Q: The target is a DUF2622 domain-containing protein from Morganellaceae: MSEYLVRVEIYDASIEDYEFLHNAMSGIGMYKSLHIQGLDLKALPDGTYFGASLLTAIALRDRVLAISRPLSSDEPSIFVAQVSDWASCLHSLN

The starting antibody Fv, numbered sequentially along each chain, is: VH: EVQLVQSGAEVKKPGESLKISCKGSGYTFTSYSIAWVRQMPGKGLEWMGMIDLYTSYIRYSPSFQGQVTISADKSITTAYLQWSSLKASDTAMYYCARETYDDSWIYDYWGQGTLVTVSS VL: DIVMTQTPLSSPVTLGQPASISCRSSQSRDPELLRRRLSWLQQRPGQPPRLLIYKASTRASGVPDRFSGSGAGTDFTLKISRVEAEDVGVYYCMQKAQKIPTFGGGTKVEIK

A: Every structure and binding effect here is predicted by computer, and none is measured in a laboratory.

Q: The first trial combines heavy Y54W/Y57L with light K99Y. How does it fare?

A: It comes out behind the starting design in the prediction. In that parent, heavy Tyr54 and Tyr57 in CDR-H2 hydrogen-bond to target Arg63 and Asp17 respectively, and light Lys99 in CDR-L3 forms a salt bridge with the same aspartate. The substitutions remove both hydroxyls and the charge, but the variant cannot be placed reliably, and no single change can be blamed.

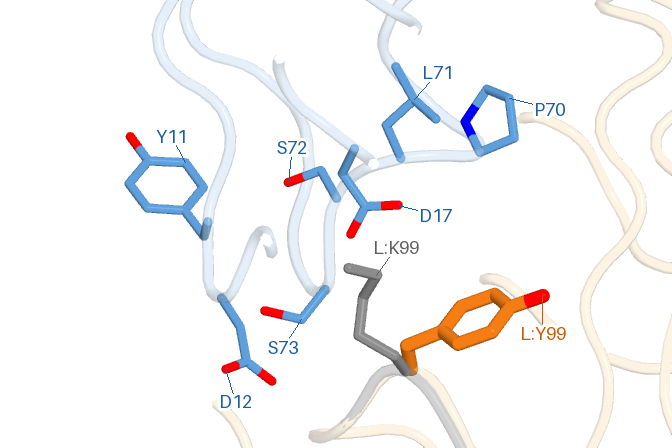
Light K99Y is laid onto the parent's pose near target Asp12, Asp17 and Leu71, with the old side chain gray, the new one orange and the target blue. The close-ups each come from a single predicted structure, whose polar contacts are dashed; the text follows the consensus of the predictions, so the two can differ.

Q: What about heavy Y101F, in CDR-H3?

A: It falls behind the parent. Heavy Tyr101 makes a backbone hydrogen bond to target Arg69, which phenylalanine could in principle keep. The variant's pose is uncertain, so the contacts leave this loss unexplained.

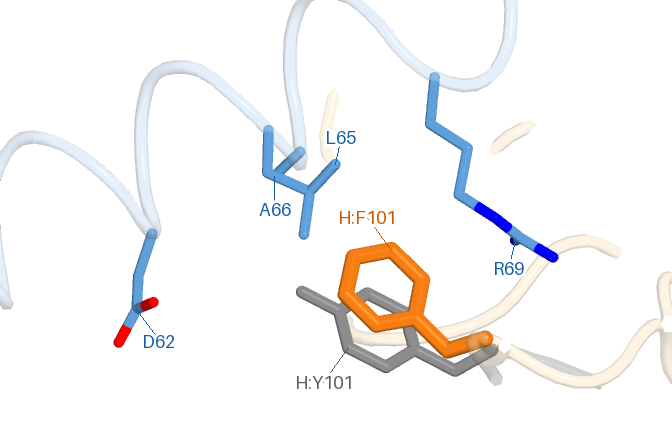
Heavy Y101F is shown with target Asp62, Leu65, Ala66 and Arg69.

Q: And heavy T55L, in CDR-H2?

A: The prediction puts it far behind. Heavy Thr55 rests against Phe20 and Ile67 on the target's helices. Leucine suits such hydrophobic neighbors chemically, but no dependable pose emerges, perhaps because it needs more room.

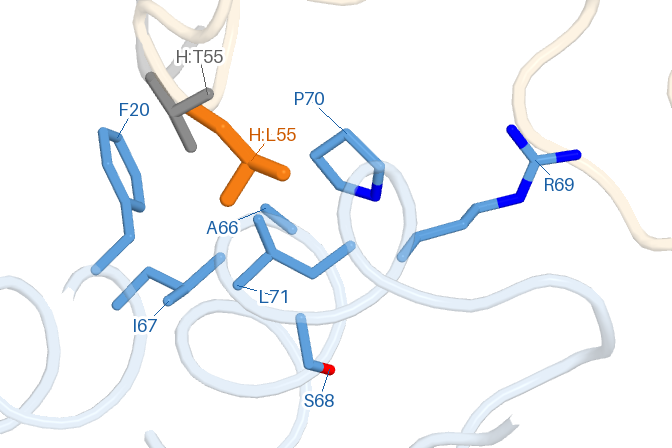
Heavy T55L is overlaid on the parent's pose beside target Phe20, Ile67 and Pro70.

Q: How does heavy Y54E/E99S with light A97V do?

A: It lands far behind. In the parent, heavy Tyr54 lies against target Ala66 and Ile67, heavy Glu99 pairs with target Arg69, and light Ala97 grazes target Ser73. Trading a ring for a charge beside hydrophobic residues may be costly, but the new contacts are unclear and the effects cannot be separated.

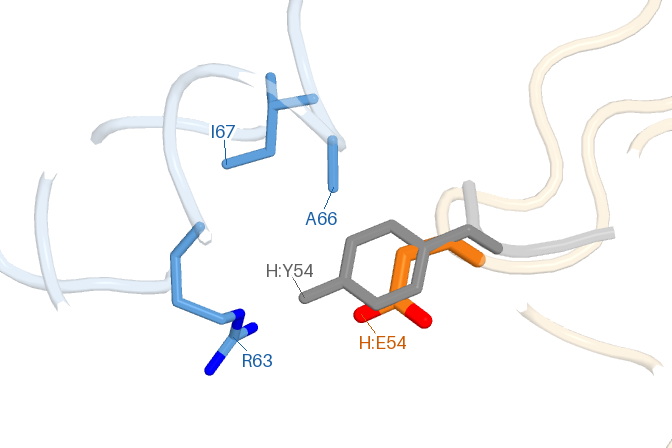
Heavy Y54E appears with target Arg63, Ala66 and Ile67.

Q: What does light K96E do in CDR-L3?

A: It comes out far behind in the prediction. Light Lys96 only brushes target Ser73, and the variant has no trustworthy placement. Target Asp74 and Glu75 follow in that loop, so the new negative charge may be repelled.

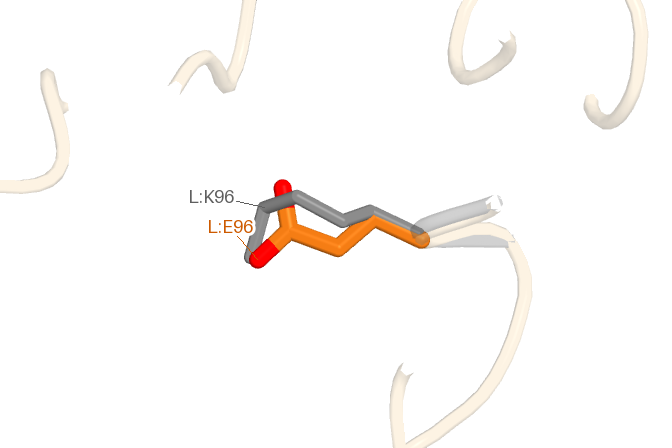
Light K96E is laid onto the parent's pose, with no target residue close enough to draw.

Q: What happens with heavy T55I/Y57L/T100Y?

A: This trial trails by a wide margin. Heavy Thr55 and Tyr57 both contact target Phe20 in the parent, while heavy Thr100 makes a backbone hydrogen bond to target Arg69. The changed shapes may disturb that fit, though the variant's pose is too uncertain to say where.

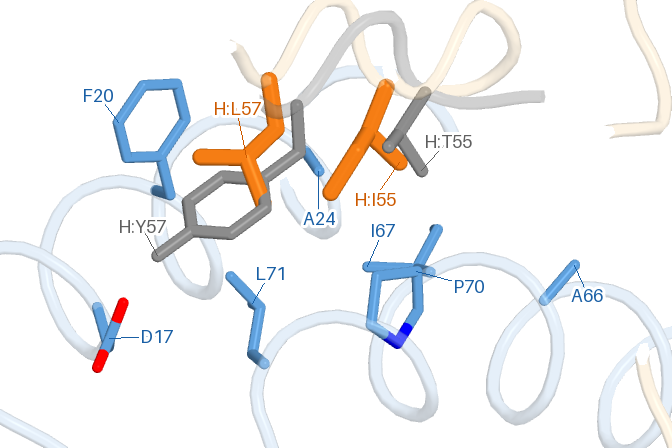
Heavy T55I/Y57L is shown with target Asp17, Phe20, Ile67 and Leu71.

Q: And heavy E99K, in CDR-H3?

A: It comes out ahead in the prediction and becomes the parent. Heavy Glu99 forms a salt bridge with target Arg69, whereas the lysine has no lasting target contact. Heavy Tyr101 now packs against that arginine, which loses its backbone hydrogen bonds with heavy Thr100 and Asp102 and its packing with heavy Trp105. The loop may settle into a more favorable arrangement, so a modelled salt bridge is not always worth keeping.

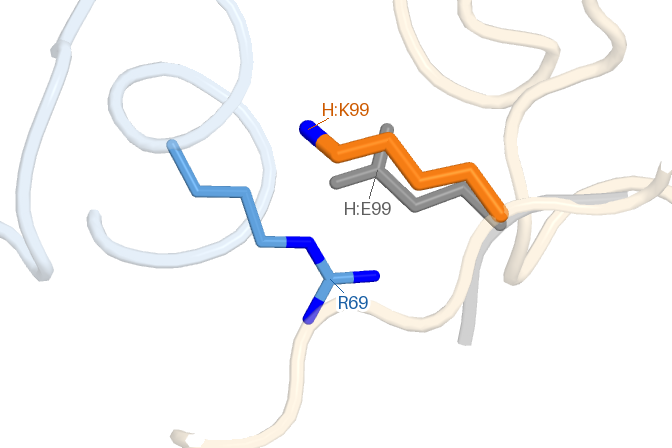
Heavy E99K is shown with target Arg69.

Q: How does light K96T compare?

A: It is about level, so the parent stays. Neither lysine nor threonine holds a steady target contact here. This suggests that glutamate's earlier cost comes from adding an acid more than from losing lysine, although the parents differ.

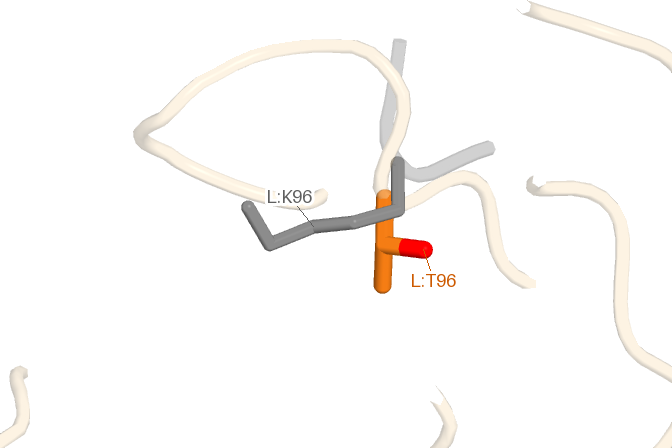
Light K96T appears with no target residue near enough to draw.

Q: What about heavy T55R?

A: It finishes far behind. The compact heavy Thr55, against target Phe20 and Ile67, gives way to a long, charged side chain, and the complex is no longer modelled with confidence. As with leucine, crowding is a plausible cause.

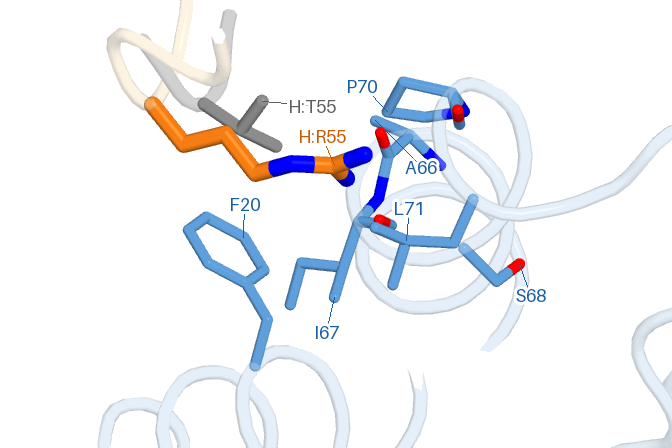
Heavy T55R is overlaid on the parent's pose near target Phe20, Ile67 and Leu71.

Q: What comes of heavy Y54K/Y57W/W105T?

A: The prediction places it far behind. In the parent, heavy Tyr54 touches target Ala66, heavy Tyr57 hydrogen-bonds to target Asp17, and heavy Trp105 lies along target Ser72, Ser73 and Asp74. Altering these aromatics together may spoil the packing, but no reliable pose shows how.

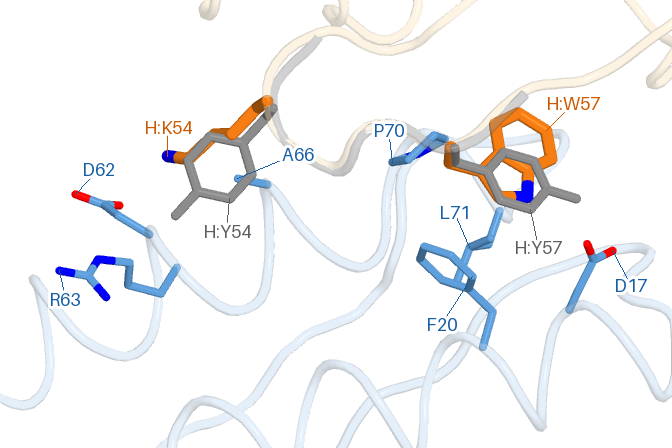
Heavy Y54K/Y57W is laid onto the parent's pose with target Asp17, Phe20, Arg63 and Ala66.

Q: And heavy S104G, in CDR-H3?

A: It moves ahead and is carried forward with heavy E99K. Neither serine nor glycine steadily contacts the target, but neighboring heavy Trp105 gains packing against target Glu75. Glycine's backbone freedom may help the tryptophan settle there.

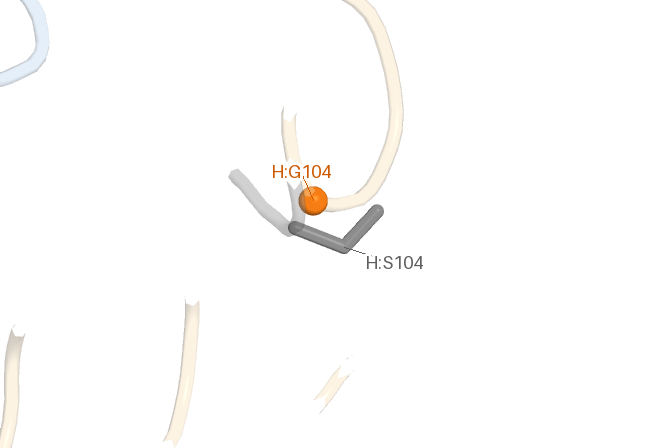
Heavy S104G is shown with no target residue within drawing range.

Q: How does heavy S31L/Y101E with light K96A fare?

A: It comes out far behind. Heavy Tyr101 packs against target Arg69 and Pro70 in the parent, while heavy Ser31 and light Lys96 merely skim target Arg69 and Ser73 respectively. Losing the ring is a reasonable suspect, but the pose is unresolved and this trial does not isolate it.

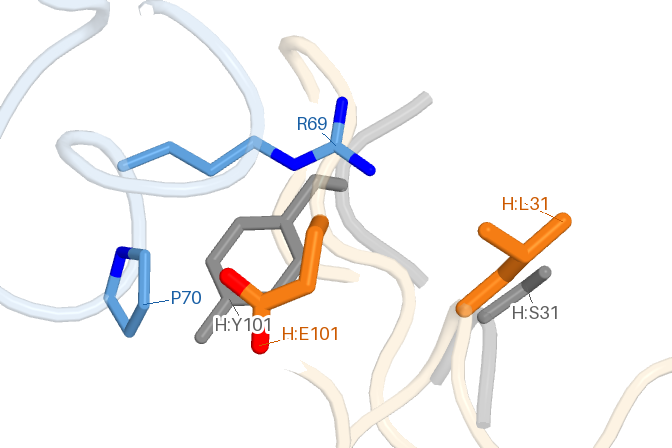
Heavy S31L/Y101E is overlaid on the parent's pose beside target Arg69 and Pro70.

Q: What does heavy D102S do?

A: The prediction is essentially unchanged, and the parent is kept. Neither residue makes a persistent target contact from this CDR-H3 position, so the charge seems to matter little.

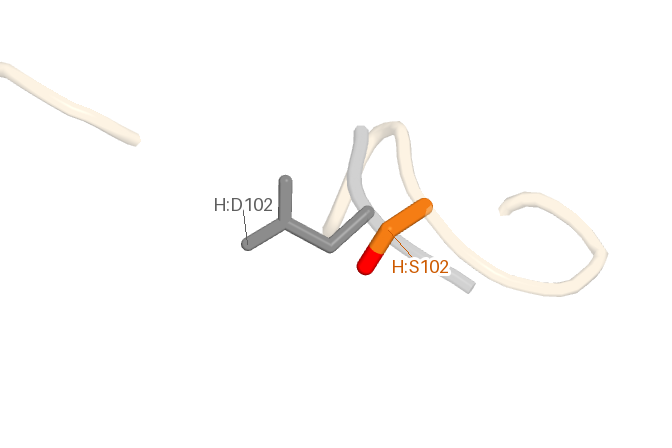
Heavy D102S appears with no target residue close enough to include.

Q: What about light L33S, in CDR-L1?

A: It drops behind. Light Leu33 packs against target Asp74, which the smaller serine hardly reaches. Heavy Trp105 gains a hydrogen bond to target Glu75 and light Lys99 gains packing with target Asp12, but these apparently do not compensate.

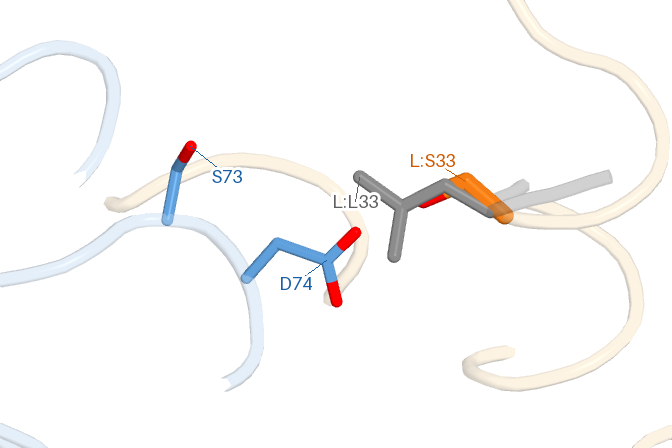
Light L33S is shown with target Ser73 and Asp74.

Q: And heavy I106S with light T58N/K96T?

A: This trial comes out ahead in the prediction, and all three substitutions join the parent. Heavy position 106 in CDR-H3 and light position 58 in CDR-L2 have no stable target contact before or after, and light position 96 still just grazes target Ser73. The contacts do not explain the gain, and no substitution can take the credit alone.

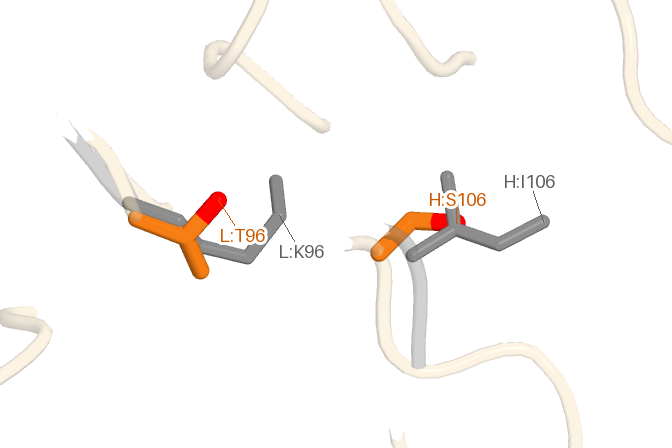
Light K96T and heavy I106S are shown with no target residue near enough to draw.

Q: How does heavy Y101E do by itself?

A: It ends up far behind. The tyrosine's packing against target Arg69 and Pro70 is replaced by a backbone hydrogen bond to Arg69, with no salt bridge, and heavy Ser31 loses its own backbone bond to that arginine. New contacts, including heavy Asp103 with target Glu75 and light Arg37 with the backbone of target Ser73, seem a poor exchange for the ring.

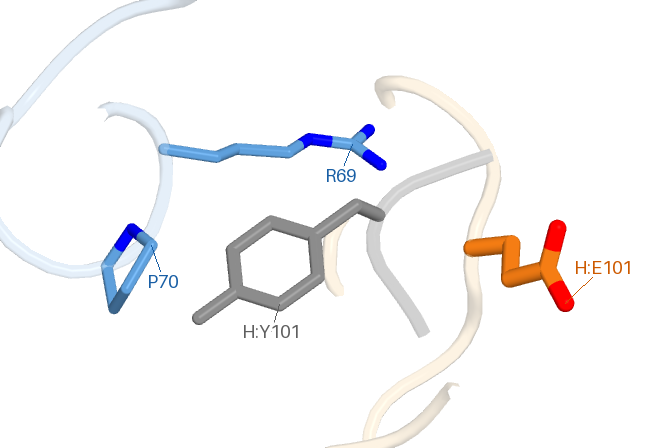
Heavy Y101E is shown with target Arg69 and Pro70.

Q: What does heavy T55L do in this parent?

A: Again it is far behind. This time leucine is modelled against target Phe20 and Ile67, just as threonine is, but the backbone hydrogen bond between heavy Ser31 and target Arg69 disappears. The extra bulk may nudge neighboring loops out of position.

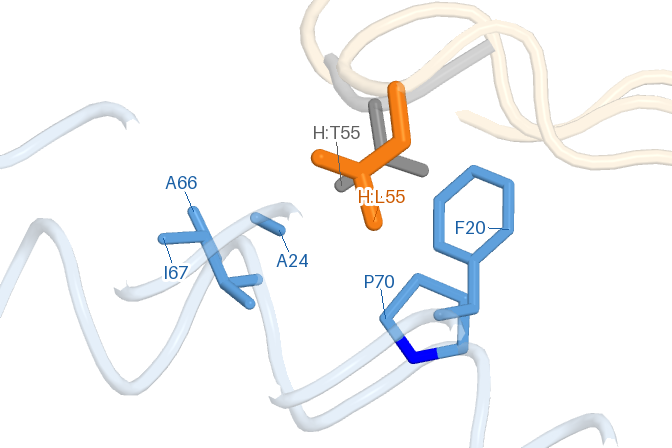
Heavy T55L appears with target Phe20, Ala24 and Ile67.

Q: And heavy Y101Q?

A: It comes out far behind in the prediction. Like glutamate, glutamine trades the packing against target Arg69 and Pro70 for a backbone hydrogen bond, and heavy Ser31 loses its bond. Gains elsewhere, including a backbone bond from heavy Asp102 to target Arg69, do not rescue it. Because glutamine is neutral, losing tyrosine is a likelier cause of both results than charge.

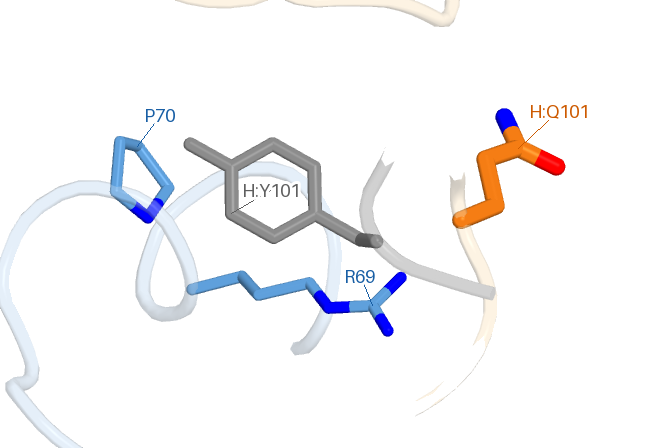
Heavy Y101Q is shown with target Arg69 and Pro70.

Q: Which design is best overall?

A: The one carrying heavy E99K/S104G/I106S and light T58N/K96T, which is far ahead of the start in the prediction and has a confidently modelled interface: VH: EVQLVQSGAEVKKPGESLKISCKGSGYTFTSYSIAWVRQMPGKGLEWMGMIDLYTSYIRYSPSFQGQVTISADKSITTAYLQWSSLKASDTAMYYCARKTYDDGWSYDYWGQGTLVTVSS VL: DIVMTQTPLSSPVTLGQPASISCRSSQSRDPELLRRRLSWLQQRPGQPPRLLIYKASNRASGVPDRFSGSGAGTDFTLKISRVEAEDVGVYYCMQTAQKIPTFGGGTKVEIK

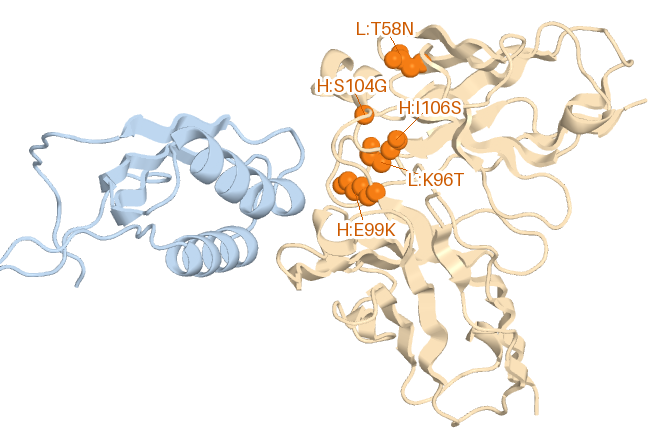
The whole final complex is shown with the target pale blue, the binder pale orange and the side chains that differ from the start as orange spheres.

Q: What does this target want from a binder?

A: On the target's helices, the predictions favor a compact heavy Thr55 against target Phe20 and Ile67, and heavy Tyr101 against target Arg69 and Pro70. Along the target's acidic loop, they favor light Leu33 over serine, while light Arg36 and Arg37, never varied, form salt bridges with target Asp74 and Glu75.

The best design also keeps aromatic heavy Tyr54, Tyr57 and Trp105, plus positive light Lys99 opposite target Asp17, though these are tested only in combinations. The predicted gains come from positions with little direct contact, notably lysine at heavy 99 and glycine at heavy 104. The predictions argue against enlarging heavy Thr55, putting an acid at light 96, or replacing heavy Tyr101, even with phenylalanine.